# Fitting a nanobody to an acyl carrier protein

The target is an acyl carrier protein from Bacteroidota, one of a family that ferries growing chains during fatty acid synthesis. The site is a mostly helical face, where a hydrophobic patch lies among acidic side chains.

Target sequence: MNEERYHQLRDIIQIYLPEDVSVTDISKESHFTNELNINSAHLVDIVLDVEDAFDIMLENEDMEQMQTVGDALDIIETKLAKK

Starting nanobody: EVQVVESGGGLVQPGGSLRLSCAASGFSFDDDGFFLGWYRQAPGNQHERVAIISSSDRTRYPDSVKGRFTISRDNAKNTGYLQMNSLKSEDTAVYYCATYFIEAGSIRLAYWGQGTQVTVSS

Every structure and binding outcome here is computed, and none is measured. Residues are numbered sequentially along each chain, without an antibody scheme. Each step makes swaps in the parent, the best nanobody so far. Residues belong to the nanobody unless identified as the target's.

## CDR1 and the hydrophobic patch

Problem: In the CDR1 loop, D32 rests on target A41. In CDR3, Y100 hydrogen-bonds to target N60 and touches target M63. What does D32I/Y100L do?

Solution: Predicted binding is essentially unchanged, so the parent stays. I32 finds no steady partner, while L100 keeps both neighbors without the hydrogen bond, which seems dispensable here.

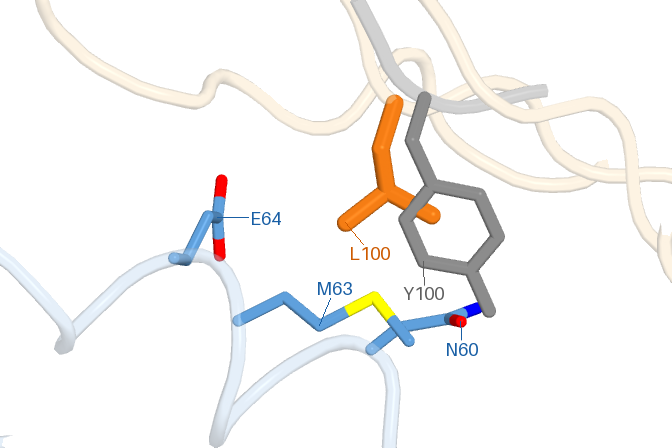
Y100L beside target N60, M63 and E64, with the old side chain gray, the new one orange and target residues blue. In every panel, a dashed line is a polar contact in that particular model; the text goes by what most predictions agree on, which may be fewer bonds.

Problem: F35 in CDR1 covers target V44, V47 and L48. S54 in CDR2 grazes target V44, D45 and L48, and I102 in CDR3 meets target S40 and V44. How does F35K/S54W/I102V fare?

Solution: It is predicted to weaken binding greatly, and no reliable pose emerges. Burying lysine's charge in the patch or crowding it with tryptophan could be responsible.

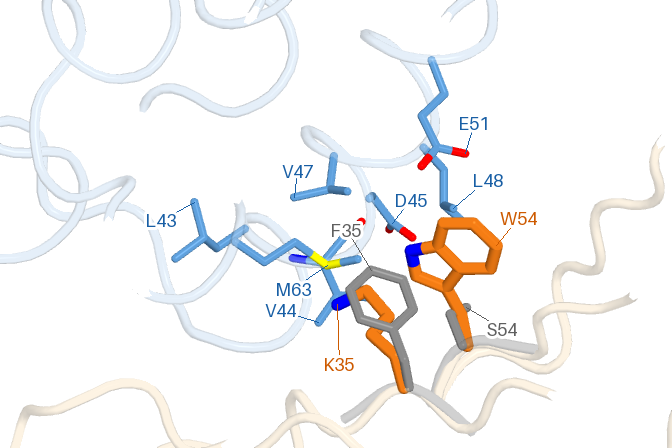
F35K/S54W, laid onto the parent's pose, near target V44, D45, V47 and L48.

Problem: G33 in CDR1 skims target S40, A41 and V44, and Y100 contacts target N60 and M63. What about G33D/Y100L?

Solution: Binding is predicted to stay about level, and the parent remains. D33 only brushes target S40, and L100 keeps target M63. New hydrogen bonds from S54 and R60 may offset the lost contacts.

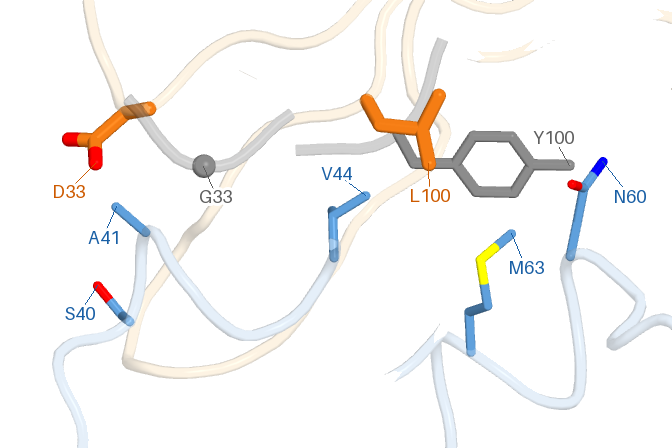
G33D/Y100L with target S40, A41, V44, N60 and M63.

## CDR2 and the acidic edge

Problem: R58 in CDR2 forms salt bridges with target D45, D49 and D52 and lies on target L48. In CDR3, S106 and L109 lightly touch target Q67 and E64, respectively. What follows from R58K/S106G/L109S?

Solution: These swaps are predicted to strengthen binding and are carried forward. K58 touches target D45 and keeps the bridge to target D49, S54 gains a hydrogen bond to target D45, and G106 and S109 make no steady contact. Lysine may supply the charge while letting CDR2 settle better, though no swap is isolated.

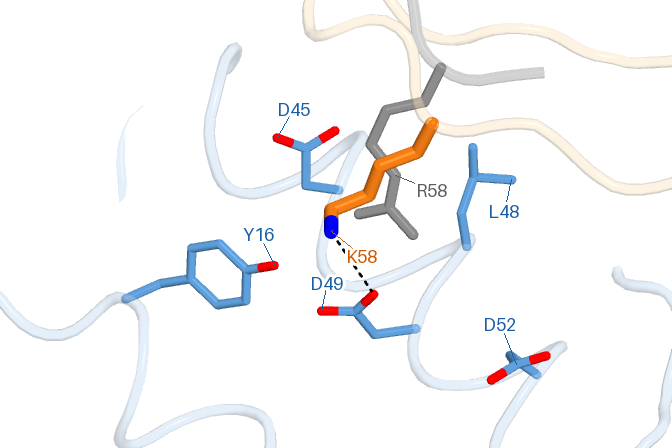
R58K among target D45, L48, D49 and D52.

Problem: S56 in CDR2 hydrogen-bonds to target D45, and K58 pairs with target D49. What happens with S56D/K58E?

Solution: A large weakening of binding is predicted, with no dependable pose. Both swaps aim negative charge at target carboxylates, so repulsion is the likely cause.

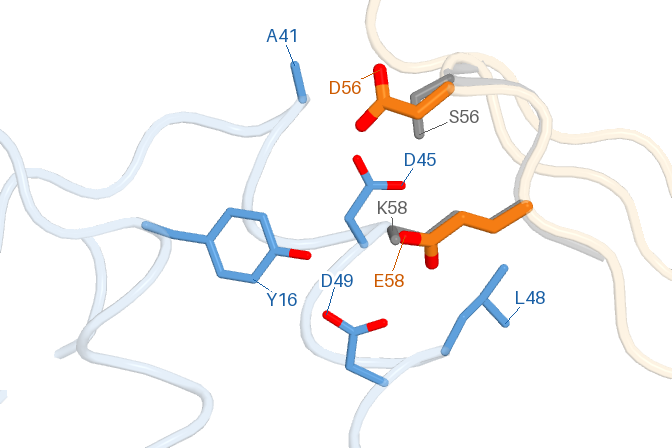
S56D/K58E, laid onto the parent's pose, facing target D45, L48 and D49.

Problem: F35 covers the patch, S54 bonds to target D45, and R60 in CDR2 forms salt bridges with target E51 and D55. Where does F35N/S54K/R60Y lead?

Solution: Binding is predicted to weaken sharply, and the nanobody cannot be placed with confidence. Losing hydrophobic cover, a hydrogen bond and salt bridges together probably costs more than the added lysine can repay.

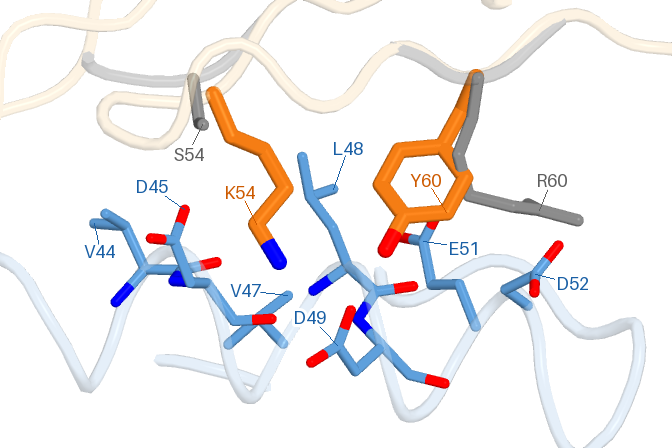
S54K/R60Y, laid onto the parent's pose, near target D45, E51 and D52.

Problem: S55 in CDR2 brushes target V44, while S56 bonds to target D45. What is the effect of S55N/S56I?

Solution: The pair is predicted to weaken binding. N55 grazes target A41, and F35 loses target V47 and L48. I56 sits against target D45 with no hydroxyl to offer, plausibly leaving that carboxylate less well satisfied.

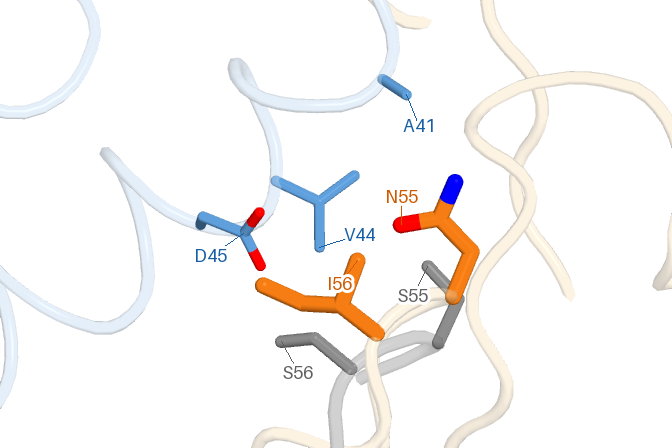
S55N/S56I beside target A41, V44 and D45.

## The central patch and its borders

Problem: F35 contacts target V44, V47, L48 and M63, and I102 lies against target L43 and V44. How does F35W/I102T compare?

Solution: Weaker binding is predicted. W35 retains only target V44 and M63, and T102 moves to target S40. The larger ring may fit poorly, and threonine offers less hydrophobic surface.

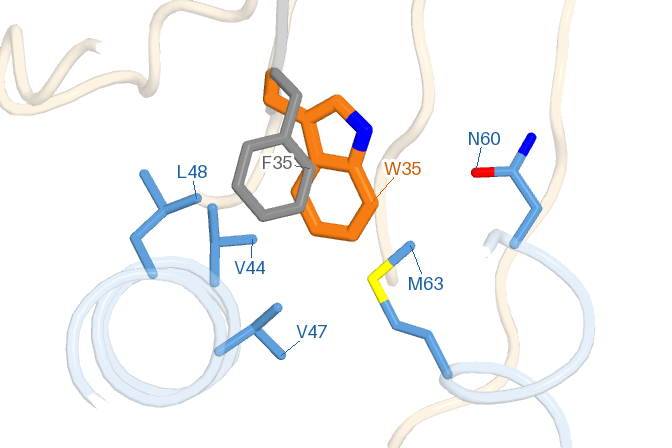
F35W with target V44, V47, L48 and M63.

Problem: F35 has those same partners, while G106 has no steady one. What does F35A/G106R bring?

Solution: This combination is predicted to strengthen binding and becomes the parent. The pose shifts: A35 touches just target V44, I107 in CDR3 gains target L43 and V44, and framework Y39 bonds to target N60. R106 hydrogen-bonds to the backbone of target E64 and rests on target Q67. Removing the ring may let CDR3 settle onto the patch, but arginine's reach could matter as much.

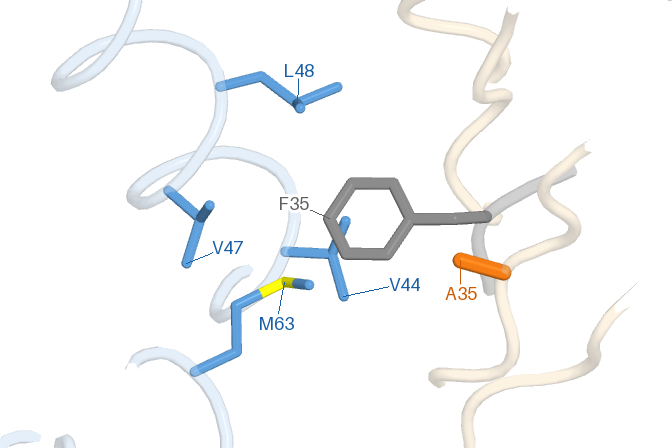
F35A facing target V44, V47, L48 and M63.

Problem: G33 skims target A41 and V44. R60 lies on target L48 and bridges to target E51 and D52. What comes of G33H/R60D?

Solution: The swaps are predicted to weaken binding severely. H33 gains a hydrogen bond to target S40, but D60 holds nothing steadily. Reversing a charge beside acidic residues probably dominates.

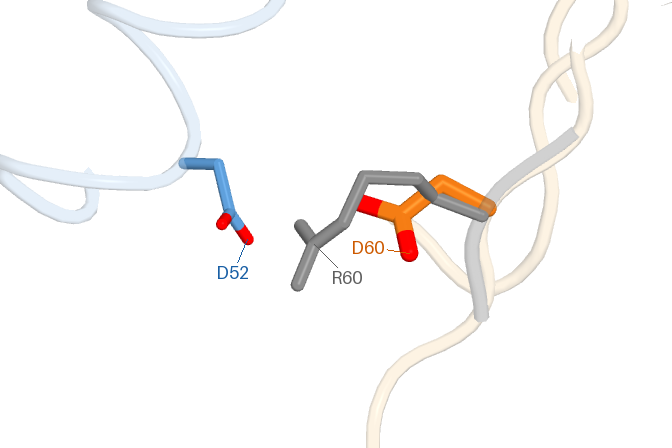
R60D near target D52, with the parent laid onto the new pose.

Problem: S54 touches target V44 and bonds to target D45, while I107 nestles among target L43, V44 and M63. What does S54Y/I107Y do?

Solution: Predicted binding weakens greatly. Y54 bonds to target D49 and Y107 meets target V47 and M63, but the pose shifts, separating A35 from target V44 and Y39 from target N60. The bulky rings seem to force a poorer fit, despite new salt bridges elsewhere.

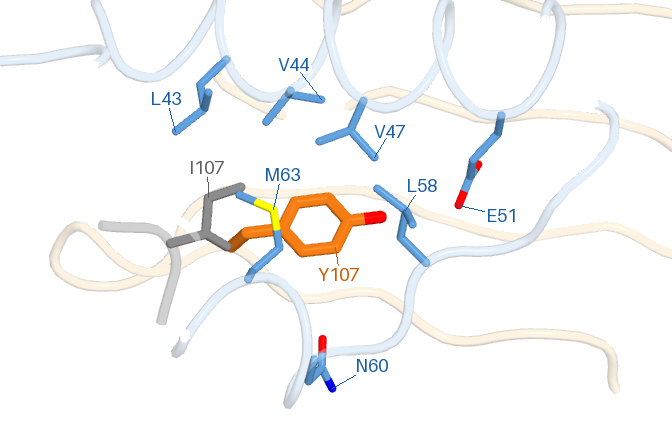
I107Y among target L43, V44, V47 and M63.

## The CDR3 and CDR2 flanks

Problem: I102 contacts target S40 and L43, and R106 holds target E64 and Q67. How does I102L/R106S fare?

Solution: It is predicted to weaken binding. L102 trades target L43 for target A41, and S106 merely grazes target L43. Serine is probably too short to replace arginine, and leucine's different branching may add to the loss.

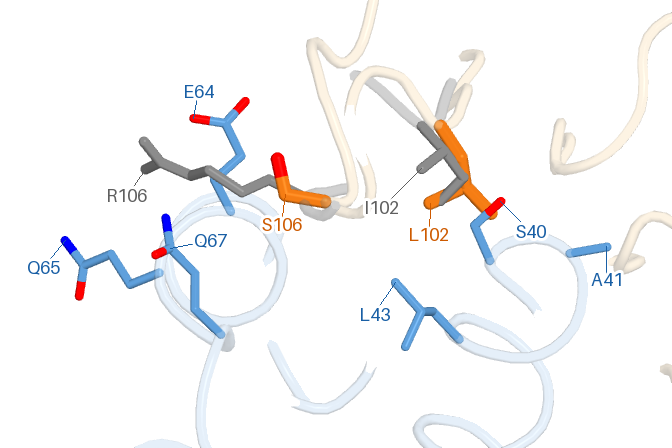
I102L/R106S with target S40, A41, L43, E64 and Q67.

Problem: K58 touches target D45 and L48 and pairs with target D49, while Y100 lies on target N60 and M63. What about K58R/Y100S?

Solution: Here the prediction is weaker binding. R58 adds a bridge to target D52, but R60 loses packing and S54 loses its bond to target D45. S100 bonds to target N60 without reaching target M63. Arginine may disturb its neighbors, or the lost ring may matter.

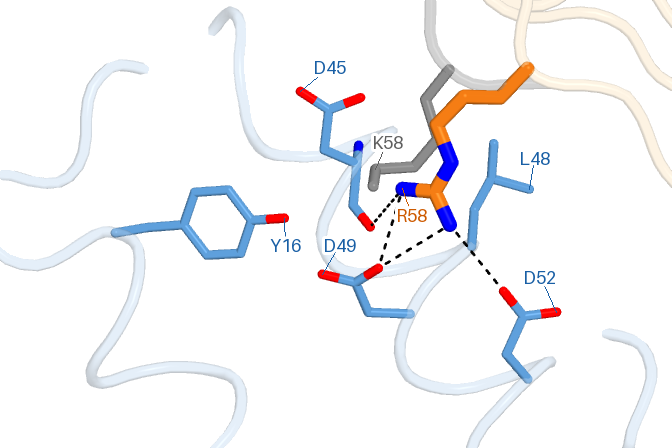
K58R beside target D45, L48, D49 and D52.

Problem: R60 bridges to target E51 and D52, and Y100 bonds to target N60. What follows from R60L/Y100L?

Solution: Binding is predicted to weaken by a wide margin. L60 touches target L48 and D52 without salt bridges, and L100 has no steady contact. Since Y100L is tolerated in earlier steps, the lost charge is the likelier cause, although the parent has changed since then.

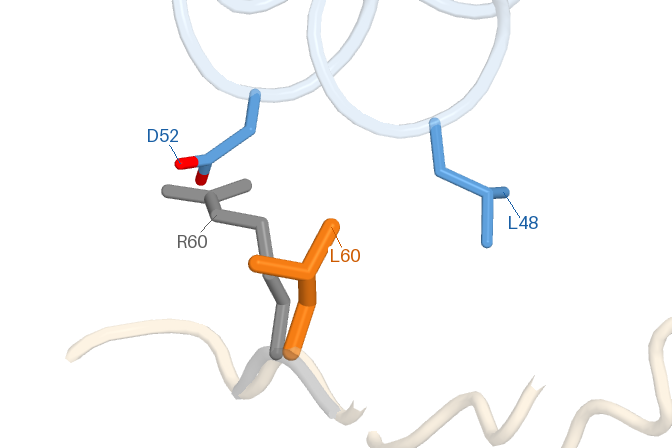
R60L near target L48 and D52, with the parent laid onto the new pose.

Problem: S56 bonds to target D45, G105 in CDR3 skims target T33 and L43, and R106 holds target E64 and Q67. Where does S56D/G105Y/R106Q lead?

Solution: Much weaker binding is predicted, in a shifted pose. D56 sits close to the like charge of target D45, Y105 finds no steady partner, and Q106 only brushes target E64. Repulsion and the lost arginine contacts probably both contribute.

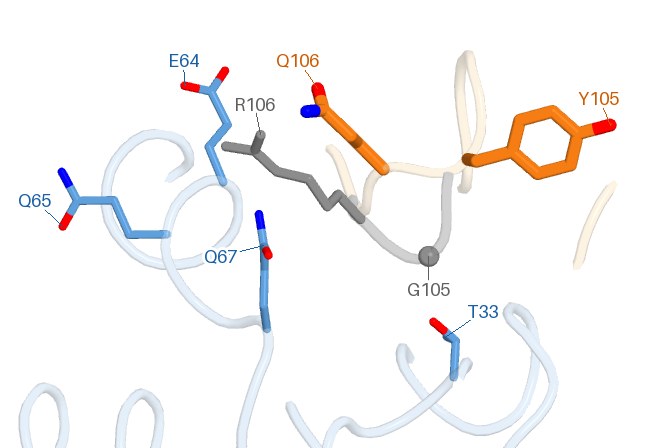
G105Y/R106Q with target T33, E64, Q65 and Q67.

## The rim and the core

Problem: Neither D31 in CDR1 nor A110 in CDR3 touches the target steadily. What is the effect of D31F/A110P?

Solution: Together they are predicted to strengthen binding, and both enter the parent. P110 rests on target N60 and may stiffen the loop. F31 has no steady contact to explain any contribution, though removing a negative charge could suit this acidic target.

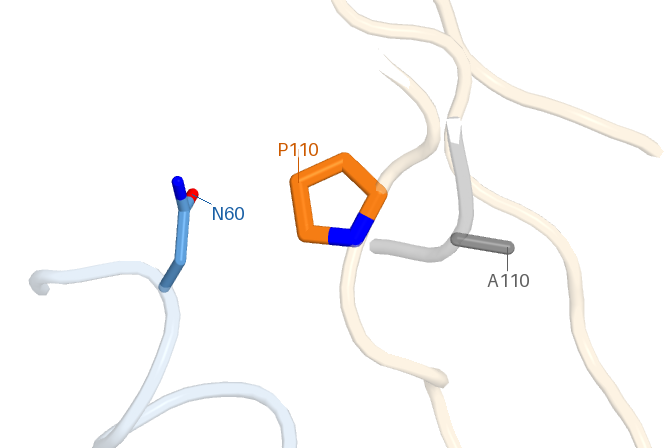
A110P beside target N60.

Problem: K58 lies along target D45 and L48 and bridges to target D49, while I107 contacts target L43, V44 and M63. What happens with K58N/I107A?

Solution: This step is predicted to weaken binding drastically, leaving no trustworthy pose. Asparagine lacks the charge and alanine the hydrophobic reach, and either loss could be decisive.

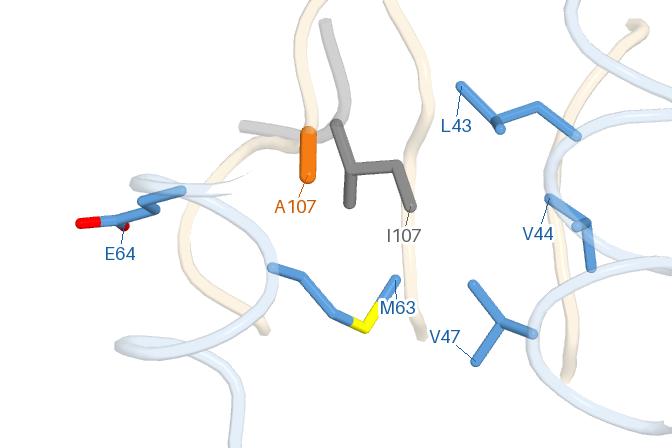
I107A facing target L43, V44, V47 and M63.

Problem: S54 contacts target V44 and D45, R106 holds target E64 and Q67, and P110 rests on target N60. How does S54T/R106T/P110A compare?

Solution: Binding is predicted to weaken. T54 keeps the bond to target D45 and adds packing, but T106 touches target E64 without the backbone bond, and A110 loses target N60. The CDR3 losses may be the main cost, though S55 also loses its bond to the backbone of target A41.

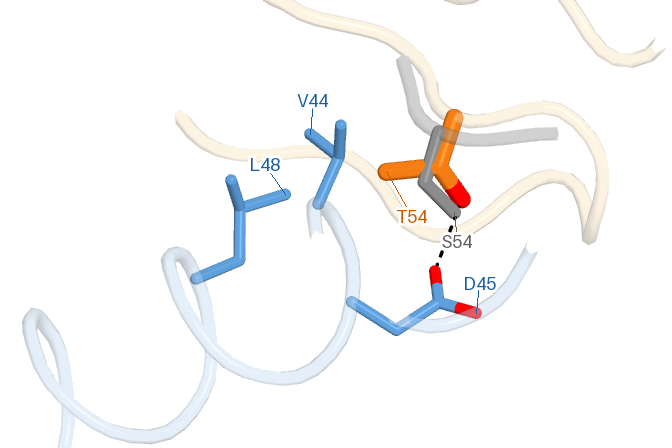
S54T with target V44, D45 and L48.

## The whole interface

The best design carries D31F/F35A/R58K/S106R/L109S/A110P. Relative to the start, these swaps are predicted to strengthen binding greatly, and the interface is modelled with confidence.

Final nanobody: EVQVVESGGGLVQPGGSLRLSCAASGFSFDFDGFALGWYRQAPGNQHERVAIISSSDKTRYPDSVKGRFTISRDNAKNTGYLQMNSLKSEDTAVYYCATYFIEAGRIRSPYWGQGTQVTVSS

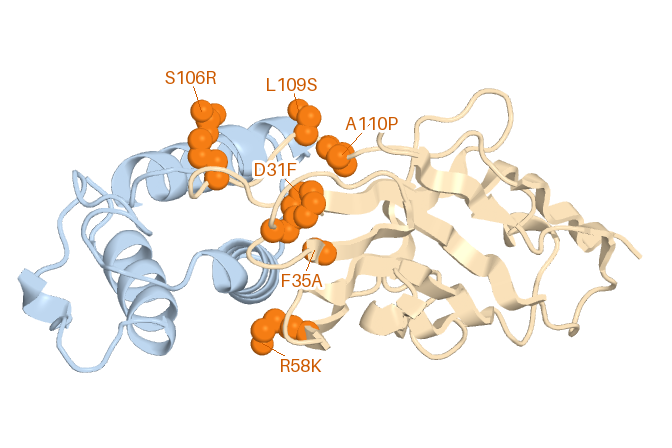
The final complex, with the target pale blue, the nanobody pale orange and side chains that differ from the start as orange spheres.

Because swaps come in groups, preferences at single positions are inferences. Along the acidic edge, the predictions favor positive charge: K58 facing target D49, and R60 and framework R49 facing target E51. Small hydroxyl side chains, S54 and S56, suit target D45.

Over the patch around target L43, V44 and M63, they favor branched hydrophobic I102 and I107 alongside a small A35. At the rim, they favor a long R106 reaching the backbone of target E64, with Y39, Y100 and P110 gathered at target N60.

The predictions argue against acidic side chains at nanobody positions 56, 58 and 60, against losing the positive charge at 58 or 60, and against large rings at 54 or 107. Shrinking I107 to alanine, or placing lysine, asparagine or tryptophan at nanobody position 35, also goes with weaker predicted binding.